# Designing a minibinder for a bacterial DUF433 domain-containing protein

Target sequence: MSIQNPMTIDLAKYIESSTFGDRPHIRGRRIPVATIAHSASSQQWGVSELAYQFSLSEAEVLAALLYYEEHKVAIEAQETRYQAELDRMNGLYGKD

Starting binder: SERPLTLKAINDLVQEAMRSAEEWSPDLDRDLRAKLKAKGVPNSQINFVVAAYRYYKTAGSDDPAARRAAEEAFDKAQGILYYNMRRQQAAQ

Modelled complex:
């Protein structure tokens, strides 16, 4: 018998969202969703190439890309703060 | 001279660490660093691979401080690696 629930995509199967400062990332691998999404655009990599390069399944890549689109504004705001912190640290340690 | 790994090769090494039965230890850290250094792998890539190994082997630990330290080390090393990759791509 193959009665199935109407399909819902459970992103929690693939994505662990942050609490207390964690960036959303691939469950078990801790690769940030933003890293995958930004690599897709900057390298012009499709799903199969992303899966190859990051050693992820295509399902994991698709989940990351879907999660990114669903939470794009929040993720990019977090990335801006993260980038500012990295630049601040570089400025502090790179002074001379 | 340095012999940088491709992103694919780096992530393959990480996957091998995940499948390995070897437990994390400071001796493993030292030996893995020396092996990769001898192959000419740049320090930033070495730091990433070692931090990933530490993270994956510590994830099941019942010591919260050890898990948190491994997570922080991995987050830092990963941030540096991918930040540089993204900036290098944007400069092309």
């Amino acid at each position: 018998m193959s009665i199935q629930n109407p399909m819902t995509i459970d992103l929690a199967k693939y994505i662990e969202s942050s609490t207390f400062g964690d960036r959303p990332h691939i469950r078990g691998r801790r690769i940030p969703v933003a890293t995958i999404a930004h690599s897709a655009s900057s390298q012009q990599w499709g799903v199969s190439e992303l899966a190859y390069q990051f050693s992820l399944s295509e399902a994991e890549v698709l989940a990351a890309l879907l999660y990114y689109e669903e939470h794009k504004v929040a993720i990019e705001a977090q990335e801006t703060r993260y980038q500012a912190e990295l630049d601040r640290m570089n400025g502090l340690y790179g002074k001379d | 001279s340095e012999r940088p790994l491709t992103l694919k090769a780096i992530n393959d090494l990480v996957q091998e660490a995940m499948r390995s039965a070897e437990e994390w230890s400071p001796d493993l850290d030292r030996d893995l660093r020396a092996k990769l250094k001898a192959k000419g792998v740049p320090n930033s890539q070495i730091n990433f691979v070692v931090a990933a190994y530490r993270y994956y082997k510590t994830a099941g630990s019942d010591d919260p401080a050890a898990r948190r330290a491994a997570e922080e080390a991995f987050d830092k090393a990963q941030g540096i690696l991918y930040y540089n990759m993204r900036r290098q791509q944007a400069a092309q």

All structures and effects on binding here are computational predictions, not measurements.

## Helices 1, 3 and 4 against the target

Problem: The starting binder is our first template. State whether swapping its glutamine 15 to leucine, isoleucine 80 to leucine and tyrosine 83 to arginine is favourable or unfavourable for binding.

Solution: Favourable, by prediction, and this mutant becomes the template. On binder helix 4, Arg83 still rests against target Leu86, but replaces tyrosine's hydrogen bond to Asp87 with a salt bridge and hydrogen-bonds to target Gln83. Binder Leu80 newly brushes target Leu86 and Asn90. On helix 1, Leu15 lies against target Arg29 and Ser55 without glutamine's hydrogen bond. The new charge pair plausibly helps, though the swaps cannot be credited separately.

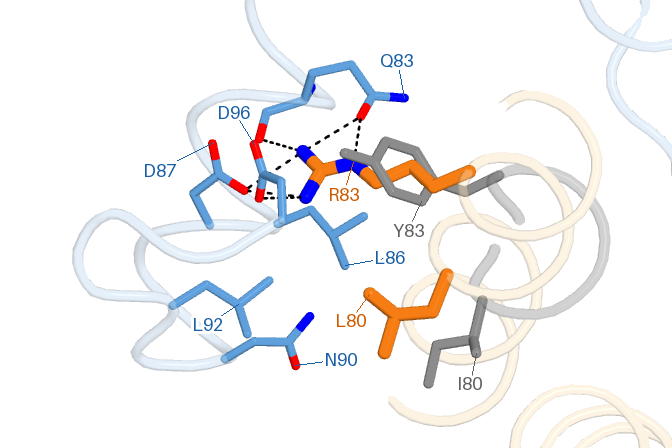
Tyrosine 83 to arginine and isoleucine 80 to leucine, old side chains gray and new orange, with target Gln83, Leu86, Asp87 and Asn90 in blue. Each close-up shows one of several predicted models, with close polar atoms joined by dashes; the text counts only contacts that most of the models share.

Problem: Is affinity gained or lost with lysine 8 to serine, tyrosine 55 to arginine and tyrosine 56 to aspartate?

Solution: A large loss is predicted, with no reliable placement of the binder, so the template stays. Its Lys8 lies along target Tyr52 and Gln53, and its two helix 3 tyrosines meet target Arg30 and Arg29. The swaps probably strip away packing surface while setting a positive charge beside Arg30.

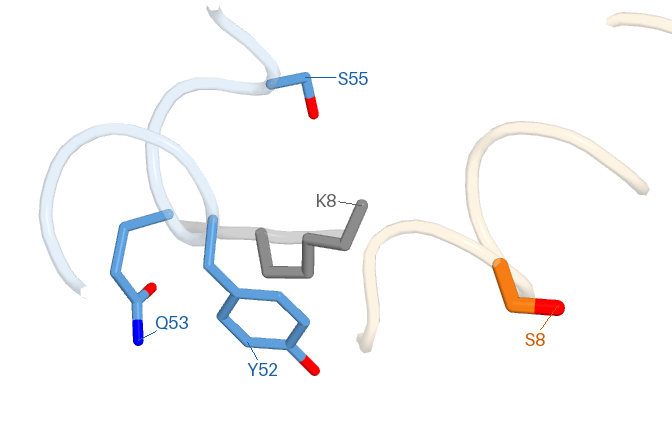
Lysine 8 to serine, overlaid on the template's pose, near target Tyr52, Gln53 and Ser55.

Problem: Do asparagine 11 to proline, arginine 87 to aspartate and glutamine 89 to isoleucine favour binding or disfavour it?

Solution: They strongly disfavour predicted binding, leaving the docking uncertain. Binder Arg87 and Gln89 make little or no contact, but Asn11 hydrogen-bonds to the target's Gln53 backbone and touches its Phe54. Proline cannot donate that bond and may distort helix 1.

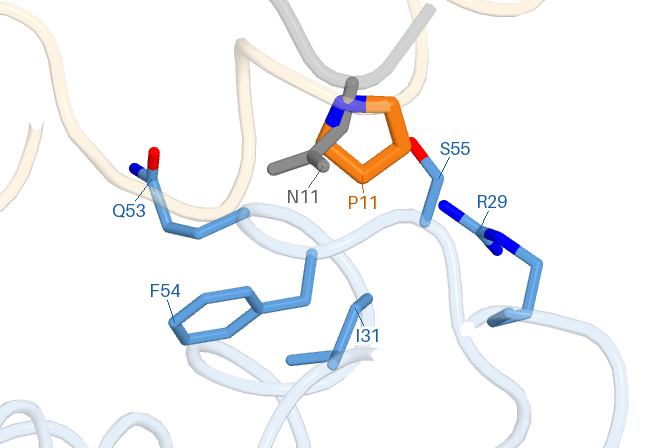
Asparagine 11 to proline, overlaid on the template's pose, near target Gln53 and Phe54.

Problem: Any binding penalty from leucine 7 to phenylalanine, methionine 18 to phenylalanine and lysine 76 to arginine?

Solution: Yes, a heavy predicted penalty, and no trustworthy complex. Template Leu7 sits against target Trp45, Gln53 and Phe54, while its Met18 skims target Gly28 and Arg29 and its Lys76 leans on target Met89. Rigid rings may fit poorly where the helix 1 side chains lay.

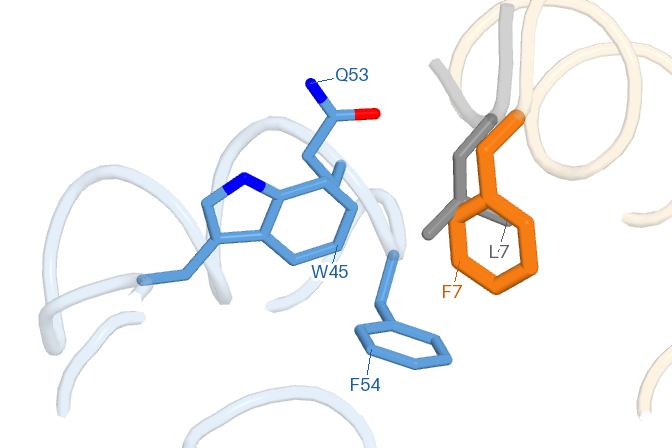
Leucine 7 to phenylalanine beside target Trp45, Gln53 and Phe54.

Problem: Might leucine 15 to asparagine, leucine 80 to glutamate and tyrosine 82 to serine make a weaker binder?

Solution: Yes, far weaker in the model, with no settled pose. Binder Tyr82 normally covers target Thr35 and Phe54, and both leucines touch the target too. Small or charged replacements presumably sacrifice that nonpolar contact.

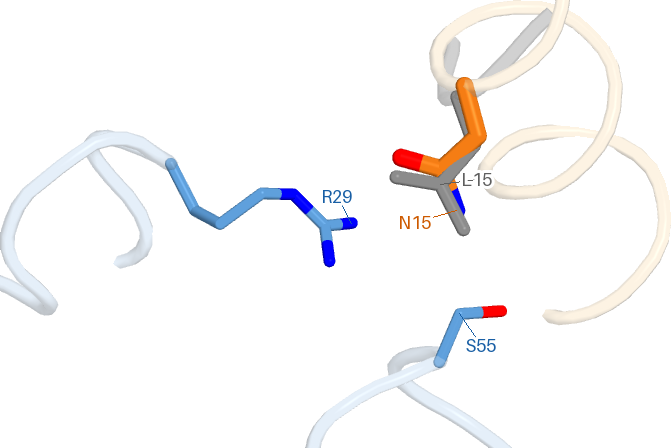
Leucine 15 to asparagine, overlaid on the template's pose, near target Arg29 and Ser55.

## The patch at target Trp45 and Phe54

Problem: Do leucine 7 to tyrosine, glutamate 71 to glutamine and glutamine 89 to methionine compromise binding?

Solution: Yes, predicted binding falls. Binder Tyr7 and Gln71 keep their predecessors' partners, and Met89 reaches target Ser42. Binder Arg86 gains a hydrogen bond to target His38, while Arg83 loses one to the target's Gln83 backbone. These exchanges give no clear explanation, though removing glutamate's charge beside target Arg30 may matter.

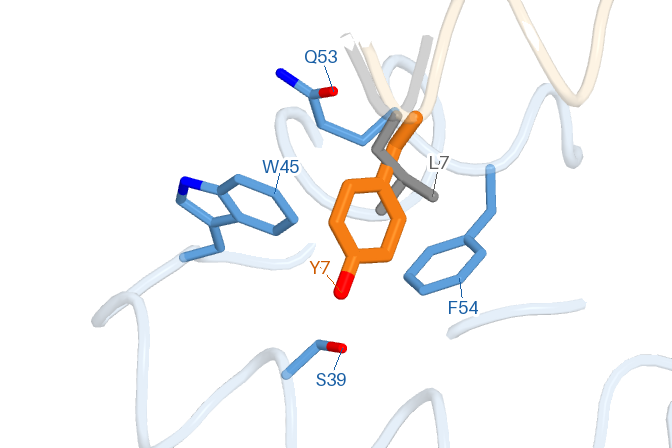
Leucine 7 to tyrosine beside target Ser39, Trp45, Gln53 and Phe54.

Problem: State whether leucine 7 to glutamate, glutamate 71 to lysine and leucine 80 to alanine are favourable or unfavourable together.

Solution: Very unfavourable, by prediction, and the binder finds no convincing position. Likely costs include a carboxylate against target Trp45 and Phe54, a lysine repelled by target Arg30, and an alanine too short to reach target Leu86.

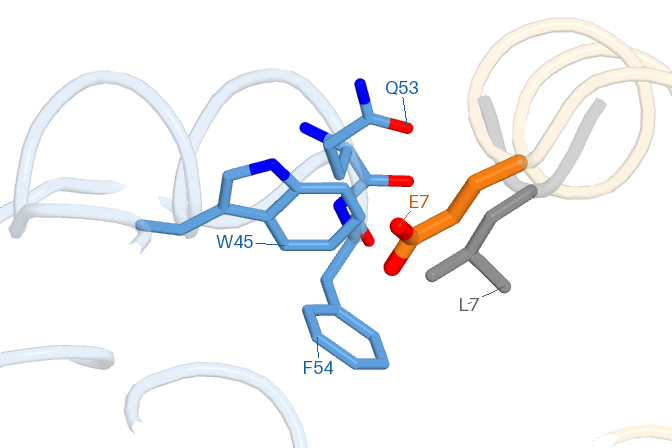
Leucine 7 to glutamate, overlaid on the template's pose, near target Trp45, Gln53 and Phe54.

Problem: Is affinity gained or lost with leucine 7 to threonine, glutamate 72 to arginine and lysine 76 to isoleucine?

Solution: A gain is predicted, and this mutant becomes the template. Binder Arg72 forms a salt bridge with target Glu85, where glutamate had no lasting partner, and binder Glu71 now pairs with target Arg30. The new Ile76 offers target Met89 a wholly nonpolar neighbour in place of lysine. Binder Thr7 keeps target Trp45 and Gln53 but releases Phe54, and binder Gln78 leaves target Pro32. Better-matched chemistry along helix 4 may outweigh those losses, although no swap is tested alone.

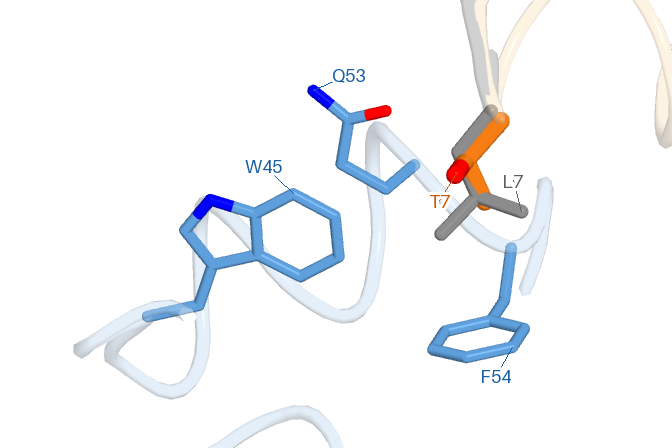
Leucine 7 to threonine beside target Trp45, Gln53 and Phe54.

## The target's C-terminal helix and tail

Problem: Do glutamate 16 to arginine, alanine 38 to arginine and glutamine 88 to tyrosine favour binding or disfavour it?

Solution: They strongly disfavour it in the model, so the template stays. None of these positions steadily touched the target before, and only Tyr88 does now, hydrogen-bonding to target Asp96. Binder Leu80 parts from target Asn90, but other contacts appear. The contacts do not explain this drop.

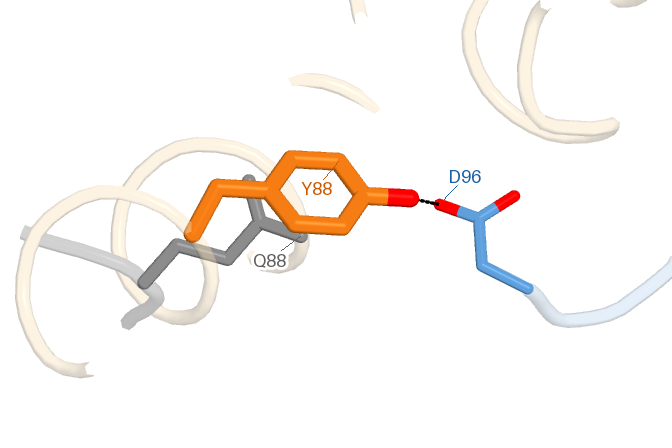
Glutamine 88 to tyrosine beside target Asp96.

Problem: Any binding penalty from aspartate 12 to threonine, glutamate 71 to methionine and arginine 83 to lysine?

Solution: Yes, a large computed penalty, with the docking unresolved. Template Asp12 hydrogen-bonds to target Ser55, and its Glu71 makes a salt bridge that methionine cannot. Lysine keeps the charge at binder position 83, but may not span target Gln83 and Asp87 as arginine does.

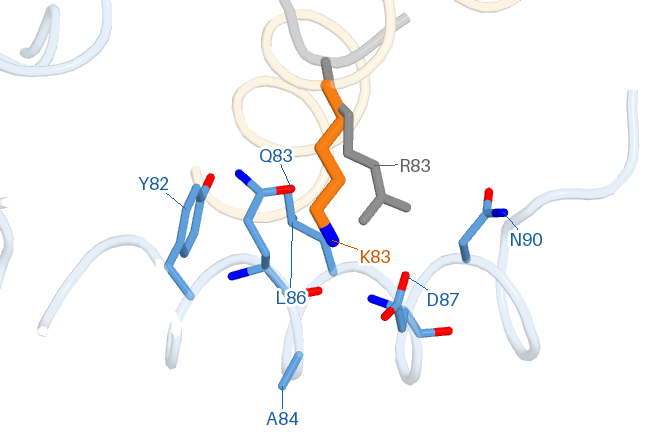
Arginine 83 to lysine, overlaid on the template's pose, near target Gln83, Leu86 and Asp87.

Problem: Might glycine 79 to leucine, leucine 80 to tryptophan and arginine 83 to asparagine make a weaker binder?

Solution: Yes, it is expected to be much weaker, and its placement is unreliable. The backbone of binder Gly79 hydrogen-bonds to target Tyr82, suggesting a close approach that bulk here or next door could obstruct. Asparagine also forfeits the salt bridge to target Asp87.

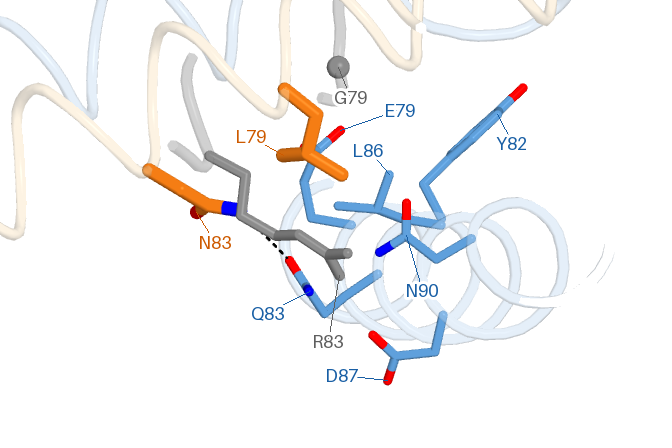
Arginine 83 to asparagine and glycine 79 to leucine beside target Tyr82, Gln83, Leu86 and Asp87.

## Around target Arg29 and Ser55

Problem: Do threonine 7 to proline, asparagine 11 to glutamate and leucine 15 to glutamine compromise binding?

Solution: Yes, severely by prediction, and the binder shifts. Its Pro7 still meets the target's Trp45 patch, but Glu11 abandons target Gln53 and Phe54 for a salt bridge with Arg29. Binder Gln15 has no steady partner, and Lys8 and Asp12 lose their hydrogen bonds. New charge pairs apparently cannot repay this disruption of helix 1 contacts.

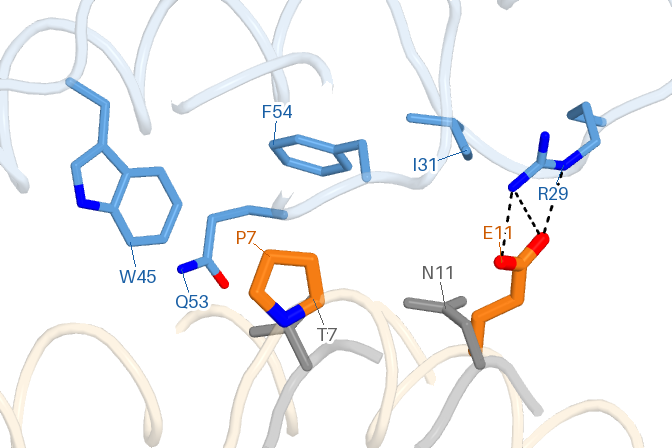
Asparagine 11 to glutamate and threonine 7 to proline, with the template overlaid on the new pose, near target Arg29, Trp45, Gln53 and Phe54.

Problem: State whether leucine 15 to arginine, tyrosine 55 to valine and arginine 72 to glutamate are favourable or unfavourable together.

Solution: Strongly unfavourable in the model, which yields no dependable complex. Like charges probably meet twice: binder Arg15 beside target Arg29, and binder Glu72 facing target Glu85, formerly a salt-bridge partner. Valine also offers target Arg30 less surface than tyrosine.

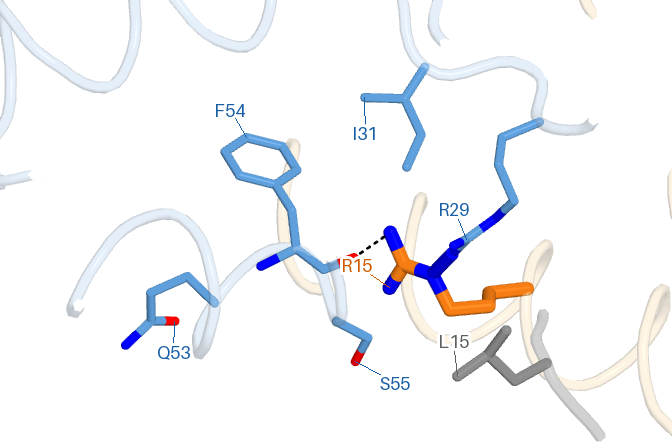
Leucine 15 to arginine beside target Arg29 and Ser55.

## Helix 4 and its partners

Problem: Is affinity gained or lost with threonine 7 to glutamate, isoleucine 76 to tryptophan and glutamine 89 to serine?

Solution: Much predicted affinity is lost. Binder Trp76 extends beyond target Met89 to Leu86 and Asn90, and binder Ser89 remains marginal, so the contacts alone do not explain it. Binder Glu7 now lies against target Trp45 and Phe54, where shielding a charge from water could be costly. Both mutants carrying it fare badly, though neither isolates it.

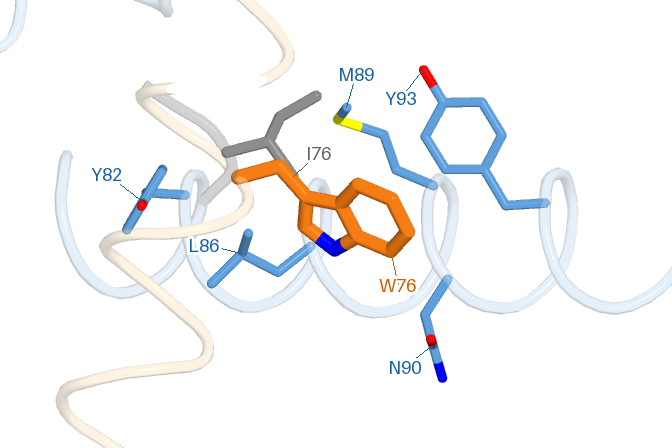
Isoleucine 76 to tryptophan beside target Leu86, Met89 and Asn90.

Problem: Do aspartate 12 to leucine, tyrosine 56 to phenylalanine and tyrosine 82 to phenylalanine favour binding or disfavour it?

Solution: They sharply disfavour computed binding, and no clear pose emerges. The first two swaps remove groups that hydrogen-bond to target Ser55 and the Arg29 backbone, and the third removes a hydroxyl from the ring against target Thr35 and Phe54. Nonpolar bulk seems unable to replace all three polar groups.

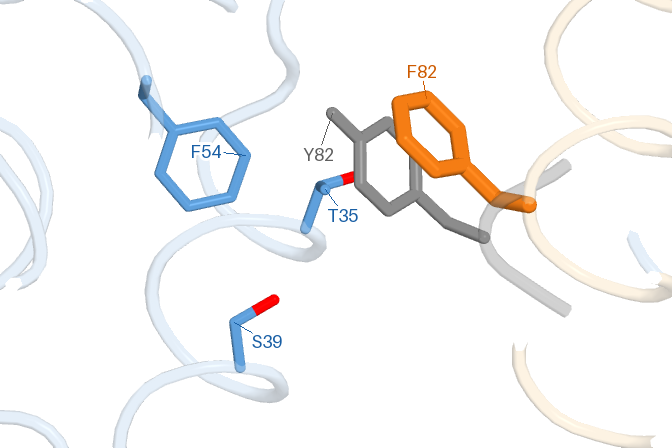
Tyrosine 82 to phenylalanine beside target Thr35, Ser39 and Phe54.

Problem: Any binding penalty from asparagine 11 to tyrosine, asparagine 43 to threonine and glycine 79 to isoleucine?

Solution: Yes, a steep one is predicted, with the binder's position in doubt. Its Asn43 has no regular target partner, but Asn11 and Gly79 hydrogen-bond to target Gln53 and Tyr82, respectively. Larger side chains may wedge both sites apart.

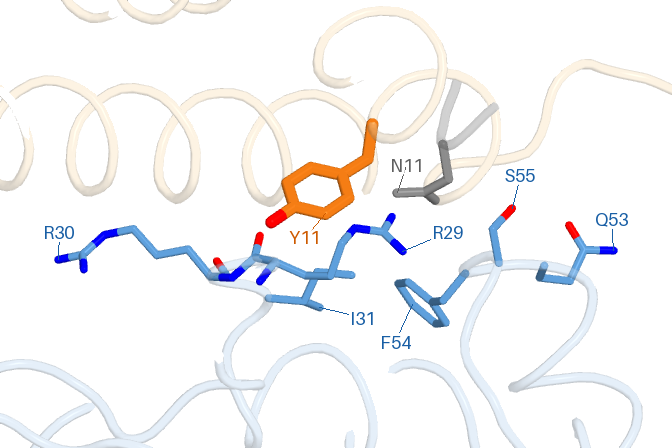
Asparagine 11 to tyrosine, overlaid on the template's pose, near target Arg29, Gln53 and Phe54.

## Around target Arg30

Problem: Might asparagine 43 to aspartate, aspartate 75 to glutamate and leucine 80 to alanine make a weaker binder?

Solution: Yes, far weaker by prediction, without a credible docking. Binder Asp75 pairs with target Arg30 while lying near target Asp22, so a longer acid could upset that balance of attraction and repulsion. Alanine probably also gives up leucine's contact with target Leu86 and Asn90.

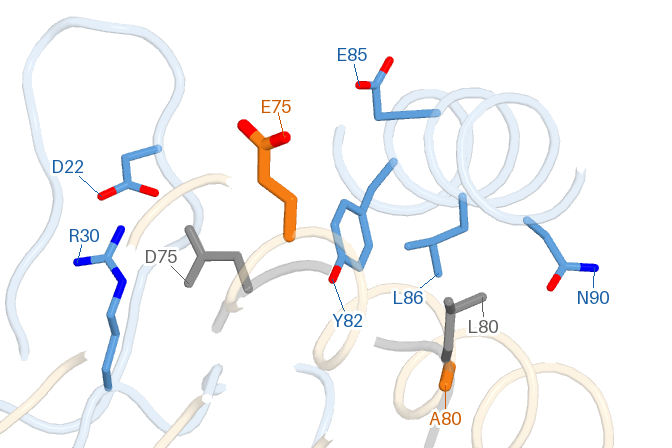
Aspartate 75 to glutamate and leucine 80 to alanine, overlaid on the template's pose, near target Asp22, Arg30, Leu86 and Asn90.

Problem: Do asparagine 43 to proline, glutamate 71 to glutamine and phenylalanine 74 to leucine compromise binding?

Solution: Yes, greatly in the model, which cannot place this mutant securely. Target Arg30 is deprived of a charge partner in binder Glu71 and an aromatic neighbour in Phe74, both well suited to arginine. Proline might also disturb helix 3.

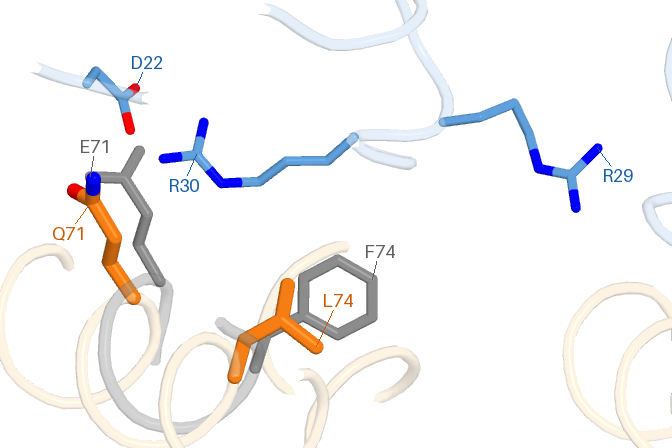
Glutamate 71 to glutamine and phenylalanine 74 to leucine, overlaid on the template's pose, near target Asp22, Arg29 and Arg30.

Problem: State whether tyrosine 55 to lysine, glutamate 71 to aspartate and arginine 83 to methionine are favourable or unfavourable together.

Solution: Unfavourable, by prediction, and the binder moves. Its Asp71 keeps the salt bridge to target Arg30 and adds a hydrogen bond to target Gly21, but Lys55 loses tyrosine's contact. Binder Met83 lies against target Leu86 and Asn90 without arginine's polar bonds, while binder Asn11 and Asp12 lose their hydrogen bonds. Those losses probably dominate.

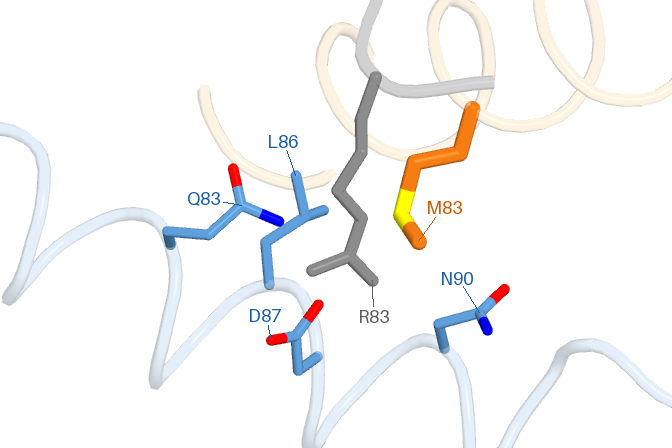
Arginine 83 to methionine beside target Gln83, Leu86, Asp87 and Asn90.

## The whole interface

The best design is the eighth mutant, predicted to bind far better than the start. It carries Leu15, Leu80 and Arg83 from the first mutant, plus Thr7, Arg72 and Ile76.

Final binder: SERPLTTKAINDLVLEAMRSAEEWSPDLDRDLRAKLKAKGVPNSQINFVVAAYRYYKTAGSDDPAARRAAERAFDIAQGLLYRNMRRQQAAQ

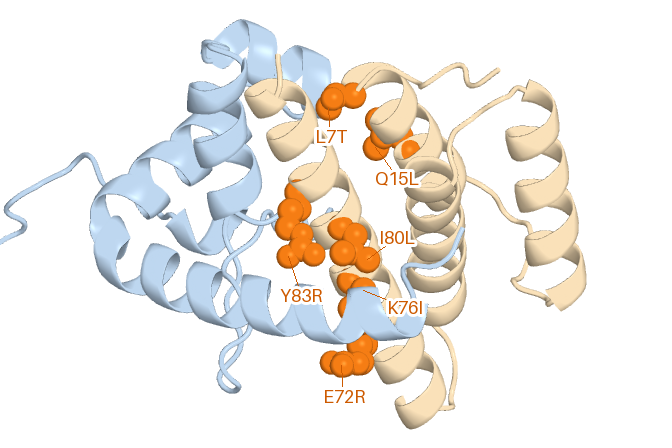
The final complex, target pale blue and binder pale orange, with side chains that differ from the start as orange spheres.

What does this target want? Since swaps come in threes, preferences at single positions are inferences. On binder helix 4, the predictions favour complementary charges: Arg72 and Arg83 for target Glu85 and Asp87, and Glu71 and Asp75 for target Arg30. They also favour moderate nonpolar side chains at binder positions 76 and 80, with glycine at 79.

Elsewhere, they favour keeping the binder's aromatics: Tyr55 and Phe74 against target Arg30, Tyr56 bonded to the target's Arg29 backbone, and Tyr82 over target Thr35 and Phe54. On helix 1, they favour a modest uncharged residue at 7, leucine at 15, and the hydrogen bonds of Lys8, Asn11 and Asp12.

The predictions argue against proline in helix 1, an acid at binder position 7, bulk at 11 or 79, and like charges facing target Arg29, Arg30 or Glu85.